The target, a DUF4174 domain-containing protein from Pelagicoccus, poses a mixed chemical problem. Its site combines a β-strand whose backbone offers hydrogen bonds, aromatic and aliphatic side chains that favor burial, and charged groups that need either water or a polar partner. A binder must accommodate all three on one surface.

Target sequence: MFFASNTVWGQDSVQMGTQSHRLLAYVVSSEDEREALEATLESWEGELVDRDILLVSLGEIVLDTPYGISLSAEEKELWRTLWQLPLGESRFVLVGKDGGAKAFQRSGLDLPLFFELIDSMPMRIAEMKAKSPTANSH

Starting 64-residue minibinder: MLIILEAYRKGNYIVYTVRDEDDEDGDPIIFILDVEVPEGEEFTAEELLEIFEENWSLISVFLQ

Structure prediction before any mutation:
């Protein structure tokens, strides 16, 4: 993970991202929420993979998922501070491949709505054309 | 500065779709905010704007 900033706020902002994947950054506040989130992610696995989405915990609770990436405690604190994310409440931020935040949700997660947002983006539309050439190949 | 493209209630949430005024071709940003559940009440446009303004400090951290 790297940061490109002259100040915390003074450039195109510090950006989170791998540039090849979208990120779902999350804070969950209880084991019940962790379990519910893991079940949700499992049920939408195909859609998450199709959209190149990886998971990144900004909190103390970390999902057991093969699609996770890890941040150091210092990196987690940086992003929680920047985005004003408390540890005691559920928070979700969708980060685009350009490193910019695209959606924010508190107190729950509506993955189908995040998928709809992603599918409306020009970068995603171009990706779908490249991945599914049947519309243009004949 | 963000402009509100859409605002509506979805269950226990309000969904705001916003765009940077200076980035007309950019992707919209969605904010999904929980609200206390009023019994049988819908939000007026004035109420939706007031809630948006009350949460401006949170929303504004995502402007870049």
């Amino acid at each position: 993970m790297f940061f490109a900033s002259n100040t915390v706020w003074g450039q195109d902002s510090v950006q989170m991202g791998t540039q090849s994947h979208r990120l779902l950054a999350y804070v969950v506040s209880s084991e019940d929420e962790r379990e519910a989130l893991e079940a949700t992610l499992e049920s939408w696995e195909g859609e998450l993979v199709d959209r190149d989405i990886l998971l990144v915990s900004l909190g103390e609770i970390v999902l057991d998922t093969p699609y996770g990436i890890s941040l150091s405690a210092e990196e987690k604190e940086l992003w929680r501070t920047l985005w004003q994310l408390p540890l005691g409440e559920s928070r979700f931020v969708l980060v685009g491949k350009d490193g910019g935040a695209k959606a924010f949700q508190r107190s729950g997660l509506d993955l189908p709505l995040f998928f709809e947002l992603i599918d409306s983006m020009p970068m995603r539309i171009a990706e779908m054309k490249a991945k599914s050439p049947t519309a243009n190949s004949h | 500065m963000l402009i509100i493209l859409e605002a509506y209630r979805k269950g226990n949430y309000i969904v705001y779709t916003v765009r940077d005024e200076d980035d007309e071709d950019g992707d919209p940003i969605i904010f999904i905010l929980d609200v206390e559940v009023p019994e049988g009440e819908e939000f007026t446009a004035e109420e939706l704007l007031e809630i948006f303004e009350e949460n401006w400090s949170l929303i504004s951290v995502f402007l870049q």

Nothing here is assayed: all structures and all effects on binding are a model's predictions. Edits always refer to the binder, and each design is made from and compared with the current lead, initially the starting sequence.

## Design 1: Ile29Glu/Asp34Val

Both edits lie in the binder's third strand, which pairs with the target's strand. Ile29 only grazes target Ala101 and Lys102, while Asp34 forms a salt bridge with target Arg106 and a hydrogen bond with Ser107. Predicted affinity is far lower, and no reliable bound arrangement emerges. Losing those polar contacts may contribute, but either edit could be responsible.

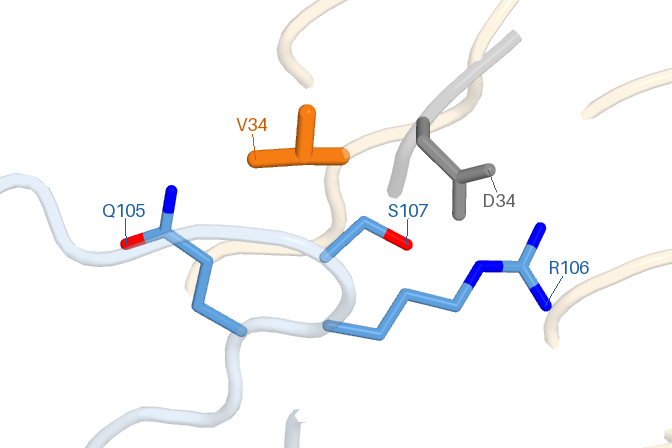
Asp34Val laid onto the earlier pose, with the old side chain gray, the new one orange, and target Gln105, Arg106 and Ser107 blue. These views use one predicted model apiece and draw its polar contacts as dashes; only those that persist from model to model count as bonds in the text.

## Design 2: Ile32Asp/Phe62Val

Binder Ile32 pairs its backbone with target Phe104 and Arg106 and rests against Gln105, Leu113 and Phe114. Phe62, on the binder's helix, meets target Trp83, Val93, Ala101 and Phe104. Computed binding goes down sharply, leaving the placement uncertain. The pair probably weakens two hydrophobic patches, adding charge to one and removing bulk from the other.

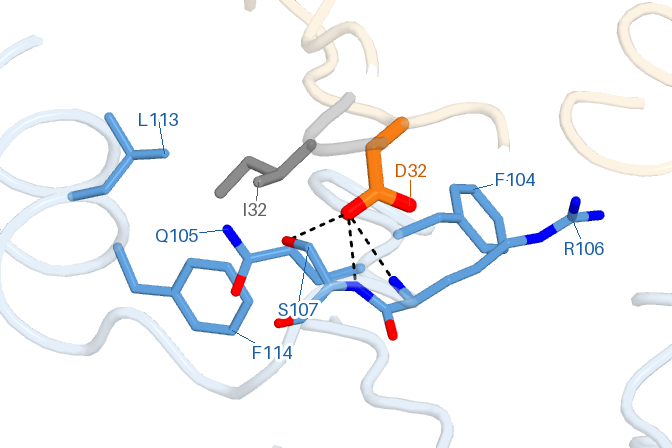
Ile32Asp with target Phe104, Gln105, Arg106, Leu113 and Phe114.

## Design 3: Ile29Val

This edit trims one carbon from a side chain at the fringe of target Ala101 and Lys102. It is predicted to be neutral and is not kept. Valine lies against target Lys102 and, being nonpolar and β-branched like isoleucine, plausibly suits the strand equally well.

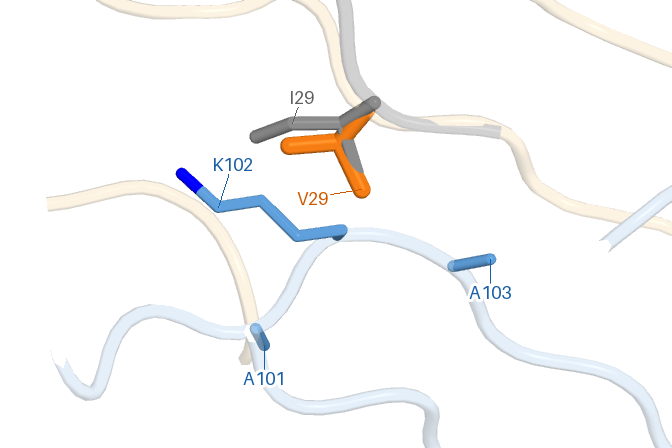
Ile29Val beside target Ala101, Lys102 and Ala103.

## Design 4: Ile32Lys

Binder Ile32, which contacts target Leu113 and Phe114, now changes alone. The edit is predicted to be strongly deleterious, and the complex has no dependable geometry. As with aspartate earlier, the likely difficulty is the cost of taking a charge out of water and placing it against hydrophobic side chains.

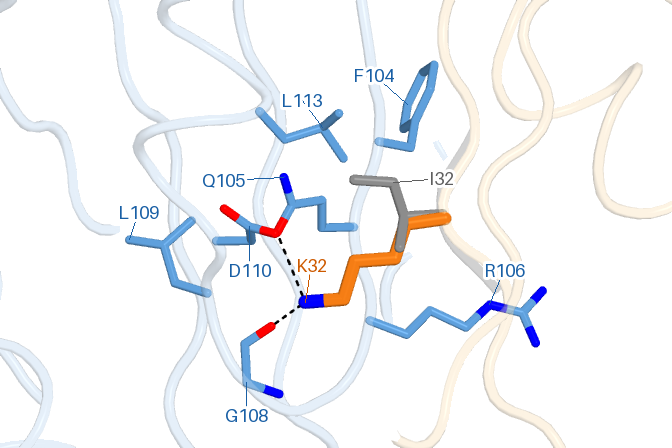
Ile32Lys with target Phe104, Gln105, Arg106, Asp110 and Leu113.

## Design 5: Gln64Ala

The binder's last residue has no lasting contact with the target. Computed binding is essentially unchanged, so the current lead stays. Alanine also finds no partner, although the binder shifts: among other changes, Asn55 gains a hydrogen bond to target Arg106 while Asp34 loses its salt bridge there. These exchanges may cancel out.

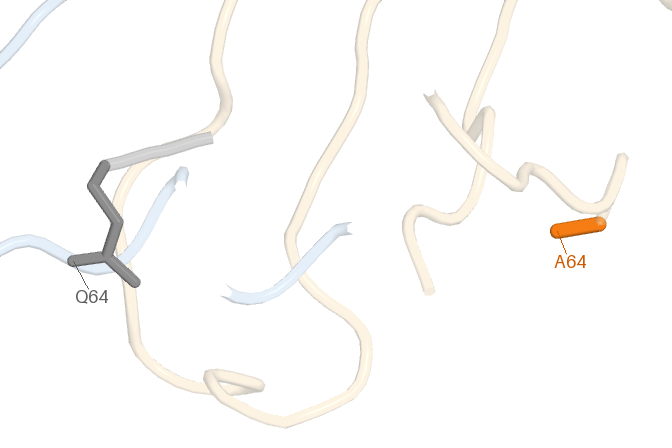
Gln64Ala with the old binder laid onto the new pose and no target residue near enough to draw.

## Design 6: Ile29Gln

An amide replaces the isoleucine that brushes target Ala101 and Lys102. Predicted affinity is much lower, with no trustworthy pose. Such light contacts do not explain the loss. Since valine is tolerated, a β-branched nonpolar residue may help hold the binder's strand in shape for pairing.

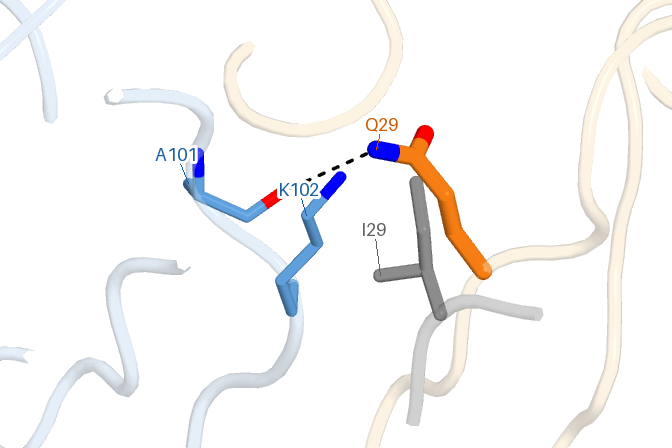
Ile29Gln near target Ala101 and Lys102.

## Design 7: Val61Leu

On the binder's helix, Val61 leans against target Trp83 and Gln84. Computed binding goes down, and the binder cannot be placed with confidence. Leucine is also hydrophobic and generally suits helices, so its greater reach is the likelier problem.

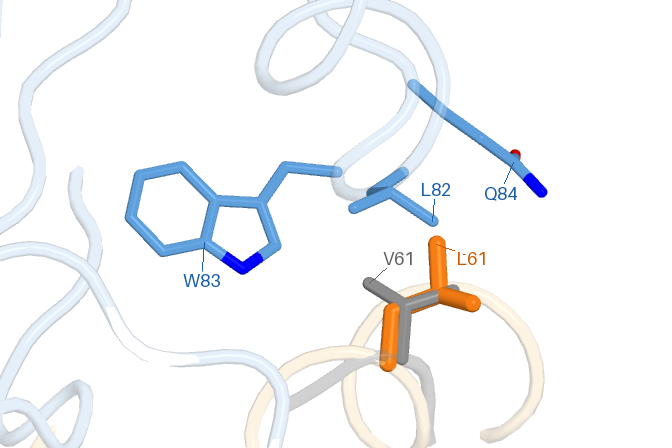
Val61Leu beside target Leu82, Trp83 and Gln84.

## Design 8: Lys10Tyr

Lys10, in the binder's first strand, forms a salt bridge with target Asp110. Predicted affinity is about the same, and the edit is not carried forward. In a shifted pose, tyrosine hydrogen-bonds to target Glu116 and touches Leu113, which binder Val15 no longer reaches. The new contacts seem to compensate for the old.

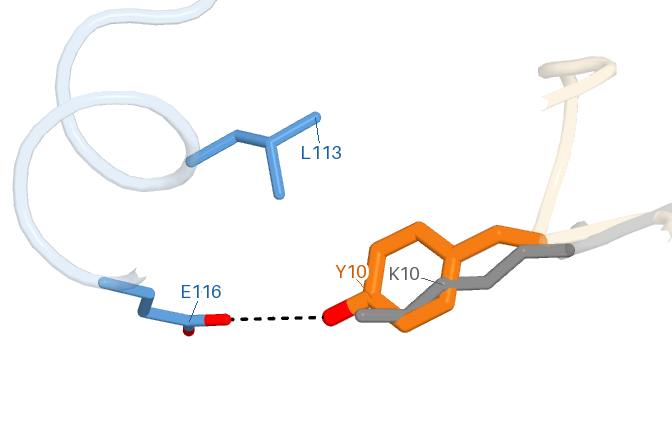
Lys10Tyr with target Leu113 and Glu116, the old binder laid onto the new pose.

## Design 9: Lys10Pro

The same lysine, partner of target Asp110, becomes proline. This is predicted to be deleterious, and no clear binding mode remains. Tyrosine suggests that the salt bridge is replaceable, so the cause may lie in the backbone: proline lacks an amide hydrogen and often distorts strands.

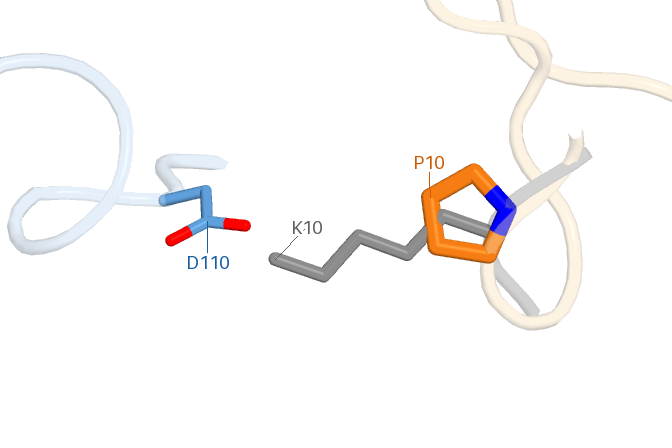
Lys10Pro laid onto the earlier pose, with target Asp110.

## Design 10: Ile29Tyr/Ile32Gly

Binder Ile29 skims target Ala101 and Lys102, whereas Ile32 nestles against target Leu113 and Phe114. Computed binding goes far down, without a credible pose. Glycine removes the packing side chain and probably loosens the strand, though tyrosine may also do harm.

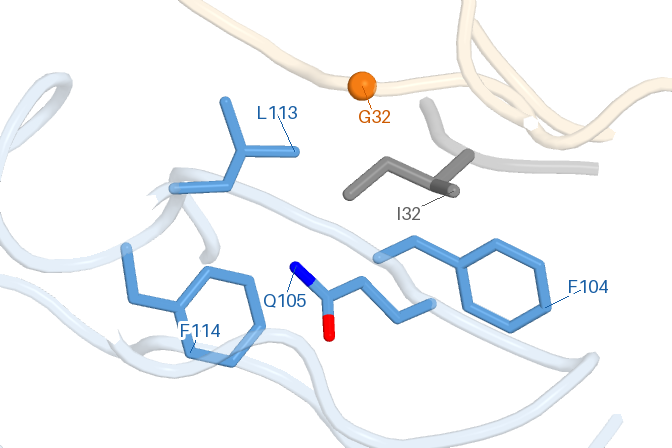
Ile32Gly with target Phe104, Gln105, Leu113 and Phe114.

## Design 11: Val61Tyr

An aromatic ring replaces the valine next to target Trp83 and Gln84. Predicted affinity is lower, and the new contacts are uncertain. Together with the leucine result, this suggests limited room at this point on the binder's helix.

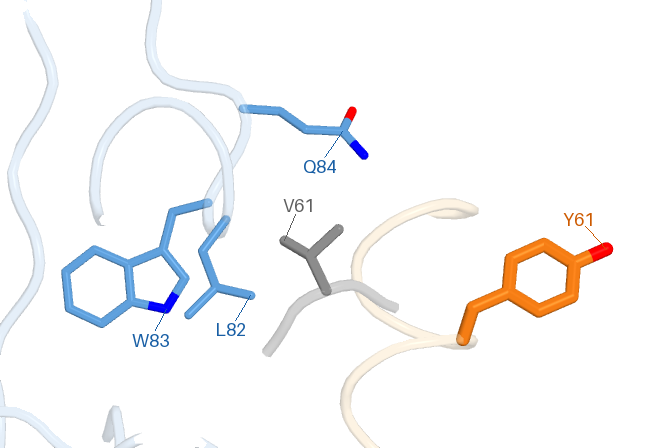
Val61Tyr laid onto the earlier pose, with target Leu82, Trp83 and Gln84.

## Design 12: Ile29Ser/Asp34Leu

These edits replace Ile29, at the edge of target Ala101 and Lys102, and Asp34, the polar partner of target Arg106 and Ser107. The combination is predicted to be highly deleterious, yielding no convincing complex. Leucine cannot reproduce aspartate's side-chain bonds, and serine may support the strand poorly, but their effects cannot be separated.

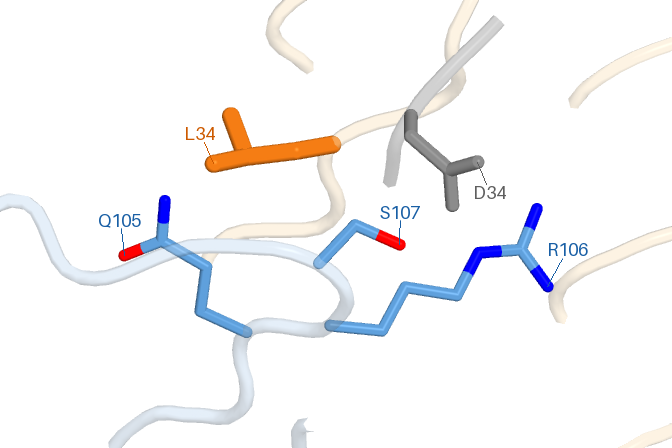
Asp34Leu laid onto the earlier pose, with target Gln105, Arg106 and Ser107.

## Design 13: Tyr13Glu

Tyr13, in the binder's second strand, makes only glancing contact with the target from Gln105 to Gly108. Computed binding goes up, and this design becomes the current lead.

Glutamate hydrogen-bonds to target Gln105, although it also sits against the like-charged Asp110. The binder shifts, bringing Asn55 and Trp56 to target Arg106 and Ile29 to target Phe104. Meanwhile, binder Asp34 loses its salt bridge and Leu58 leaves target Phe104. The new hydrogen bond and reseating apparently outweigh these losses and any repulsion.

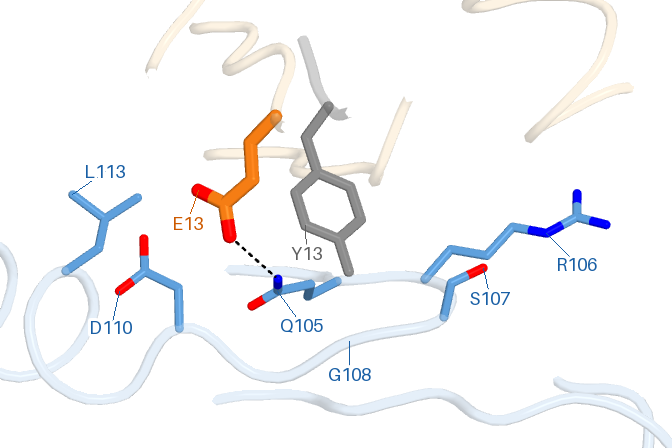
Tyr13Glu with target Gln105, Arg106, Ser107, Gly108 and Asp110.

## Design 14: Ile29Lys

In the current lead, Ile29 rests on target Phe104. With lysine there, predicted affinity is far lower. The new residue hydrogen-bonds to the backbone of target Ala101 and touches Lys102, but the binder moves, and its Asn55 and Trp56 lose target Arg106. An added hydrogen bond seems a poor trade for a nonpolar, strand-favoring side chain.

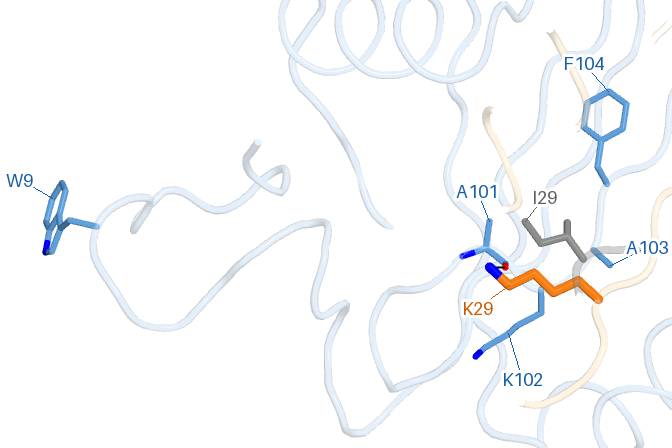
Ile29Lys with target Ala101, Lys102, Ala103 and Phe104.

## Design 15: Ile14Val/Ile30Leu

Ile14, in the binder's second strand, has no persistent target contact. Ile30, in the third, pairs its backbone with target Lys102 and Phe104 and touches Ala103 and Leu117. The pair is predicted to be strongly beneficial, and both edits join the current lead.

Leu30 keeps those contacts and also reaches target Leu113 and Phe114. As the pose adjusts, binder Asp27 settles against target Lys102 and Met121, binder Ile29 moves from target Phe104 to Lys102, and binder Glu13 draws away from target Asp110. Leucine branches farther from the backbone and probably fills this hydrophobic patch better, although this design does not isolate it from Ile14Val.

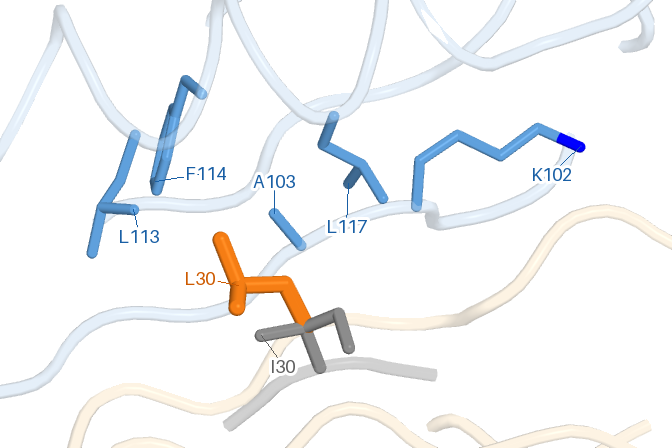
Ile30Leu with target Lys102, Ala103, Leu113, Phe114 and Leu117.

## Design 16: Ile29Glu/Leu30Ile

Binder Ile29 now lies against target Lys102, and Leu30 spans target Ala103, Leu113, Phe114 and Leu117. Computed binding goes down steeply, and the pose becomes unreliable. Restoring isoleucine may sacrifice packing, but other polar residues at binder position 29 are damaging alone, so this does not establish leucine's contribution.

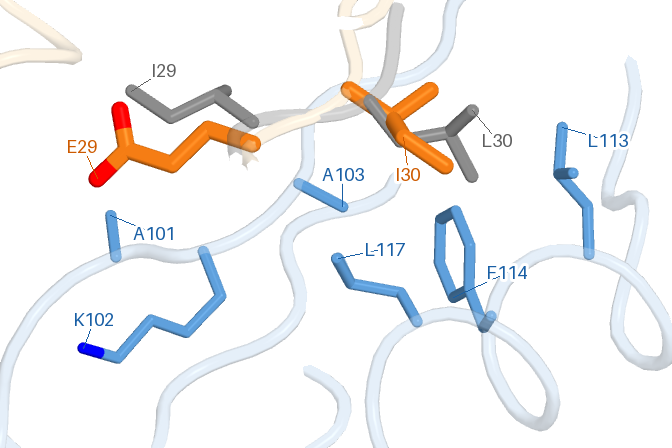
Ile29Glu/Leu30Ile with target Ala101, Lys102, Ala103, Leu113, Phe114 and Leu117.

## Design 17: Asn55Leu/Phe62Leu

On the binder's helix, Asn55 hydrogen-bonds to target Arg106, and Phe62 sits among target Trp83, Val93, Ala101 and Phe104. Predicted affinity is much lower. Leu55 finds no stable partner, while Leu62 retains only target Trp83 and Phe104. Binder Glu13 also returns toward target Asp110. The lost hydrogen bond and a less well filled pocket could both matter.

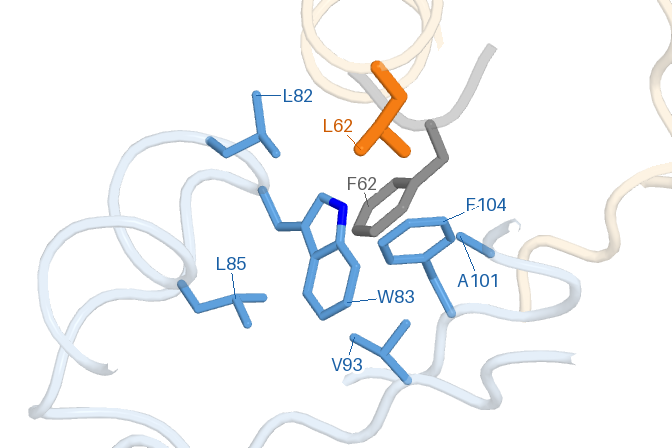
Phe62Leu with target Trp83, Val93, Ala101 and Phe104.

## Design 18: Ile59Val

Ile59 is a binder helix residue without sustained target contact. Shortening it is predicted to be deleterious. Valine has no steady partner either, but binder Asp27 loses target Met121, Ile29 loses target Lys102, and Glu13 nears target Asp110. The effect appears indirect, perhaps through altered packing within the binder.

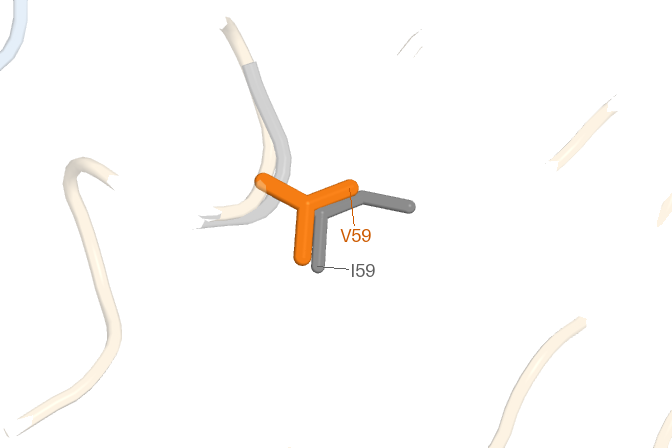
Ile59Val, with no target residue close enough to draw.

## What this target wants

The best design overall is design 15, carrying Tyr13Glu/Ile14Val/Ile30Leu. Its predicted affinity is far higher than that of the start, and its interface is modelled with confidence.

Final sequence: MLIILEAYRKGNEVVYTVRDEDDEDGDPILFILDVEVPEGEEFTAEELLEIFEENWSLISVFLQ

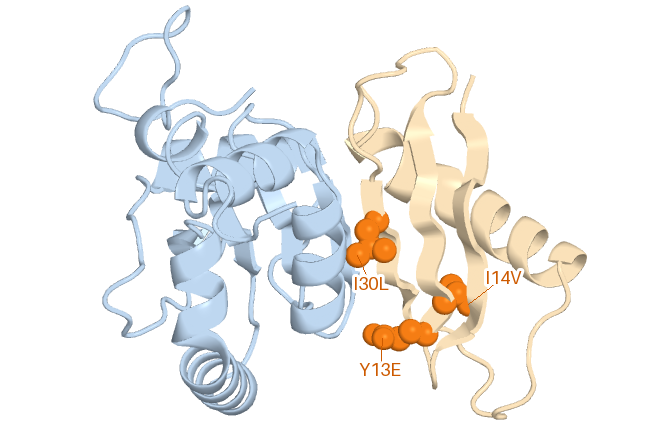
The final complex, with the target pale blue, the binder pale orange and the side chains changed by Tyr13Glu/Ile14Val/Ile30Leu as orange spheres.

The predictions favor a binder strand that pairs with the target backbone from Lys102 to Arg106 and presents hydrophobic Leu30 and Ile32 to target Leu113 and Phe114. Binder position 29 does best with isoleucine or valine, despite its modest contacts. On the binder's helix, the favored arrangement has a compact Val61 and an aromatic Phe62 against target Trp83.

Around this core, binder Glu13 bonds to target Gln105, and binder Asp34 and Asn55 engage target Arg106, while binder position 10 accepts lysine or tyrosine. The preferences at binder positions 30, 34, 55 and 62 are less certain because they rest on paired edits.

The predictions argue against charge at binder position 32, and probably glycine too, as well as polar residues at 29, larger side chains at 61 and proline at 10. They also caution against trimming binder Ile59, even though it has no steady contact with the target.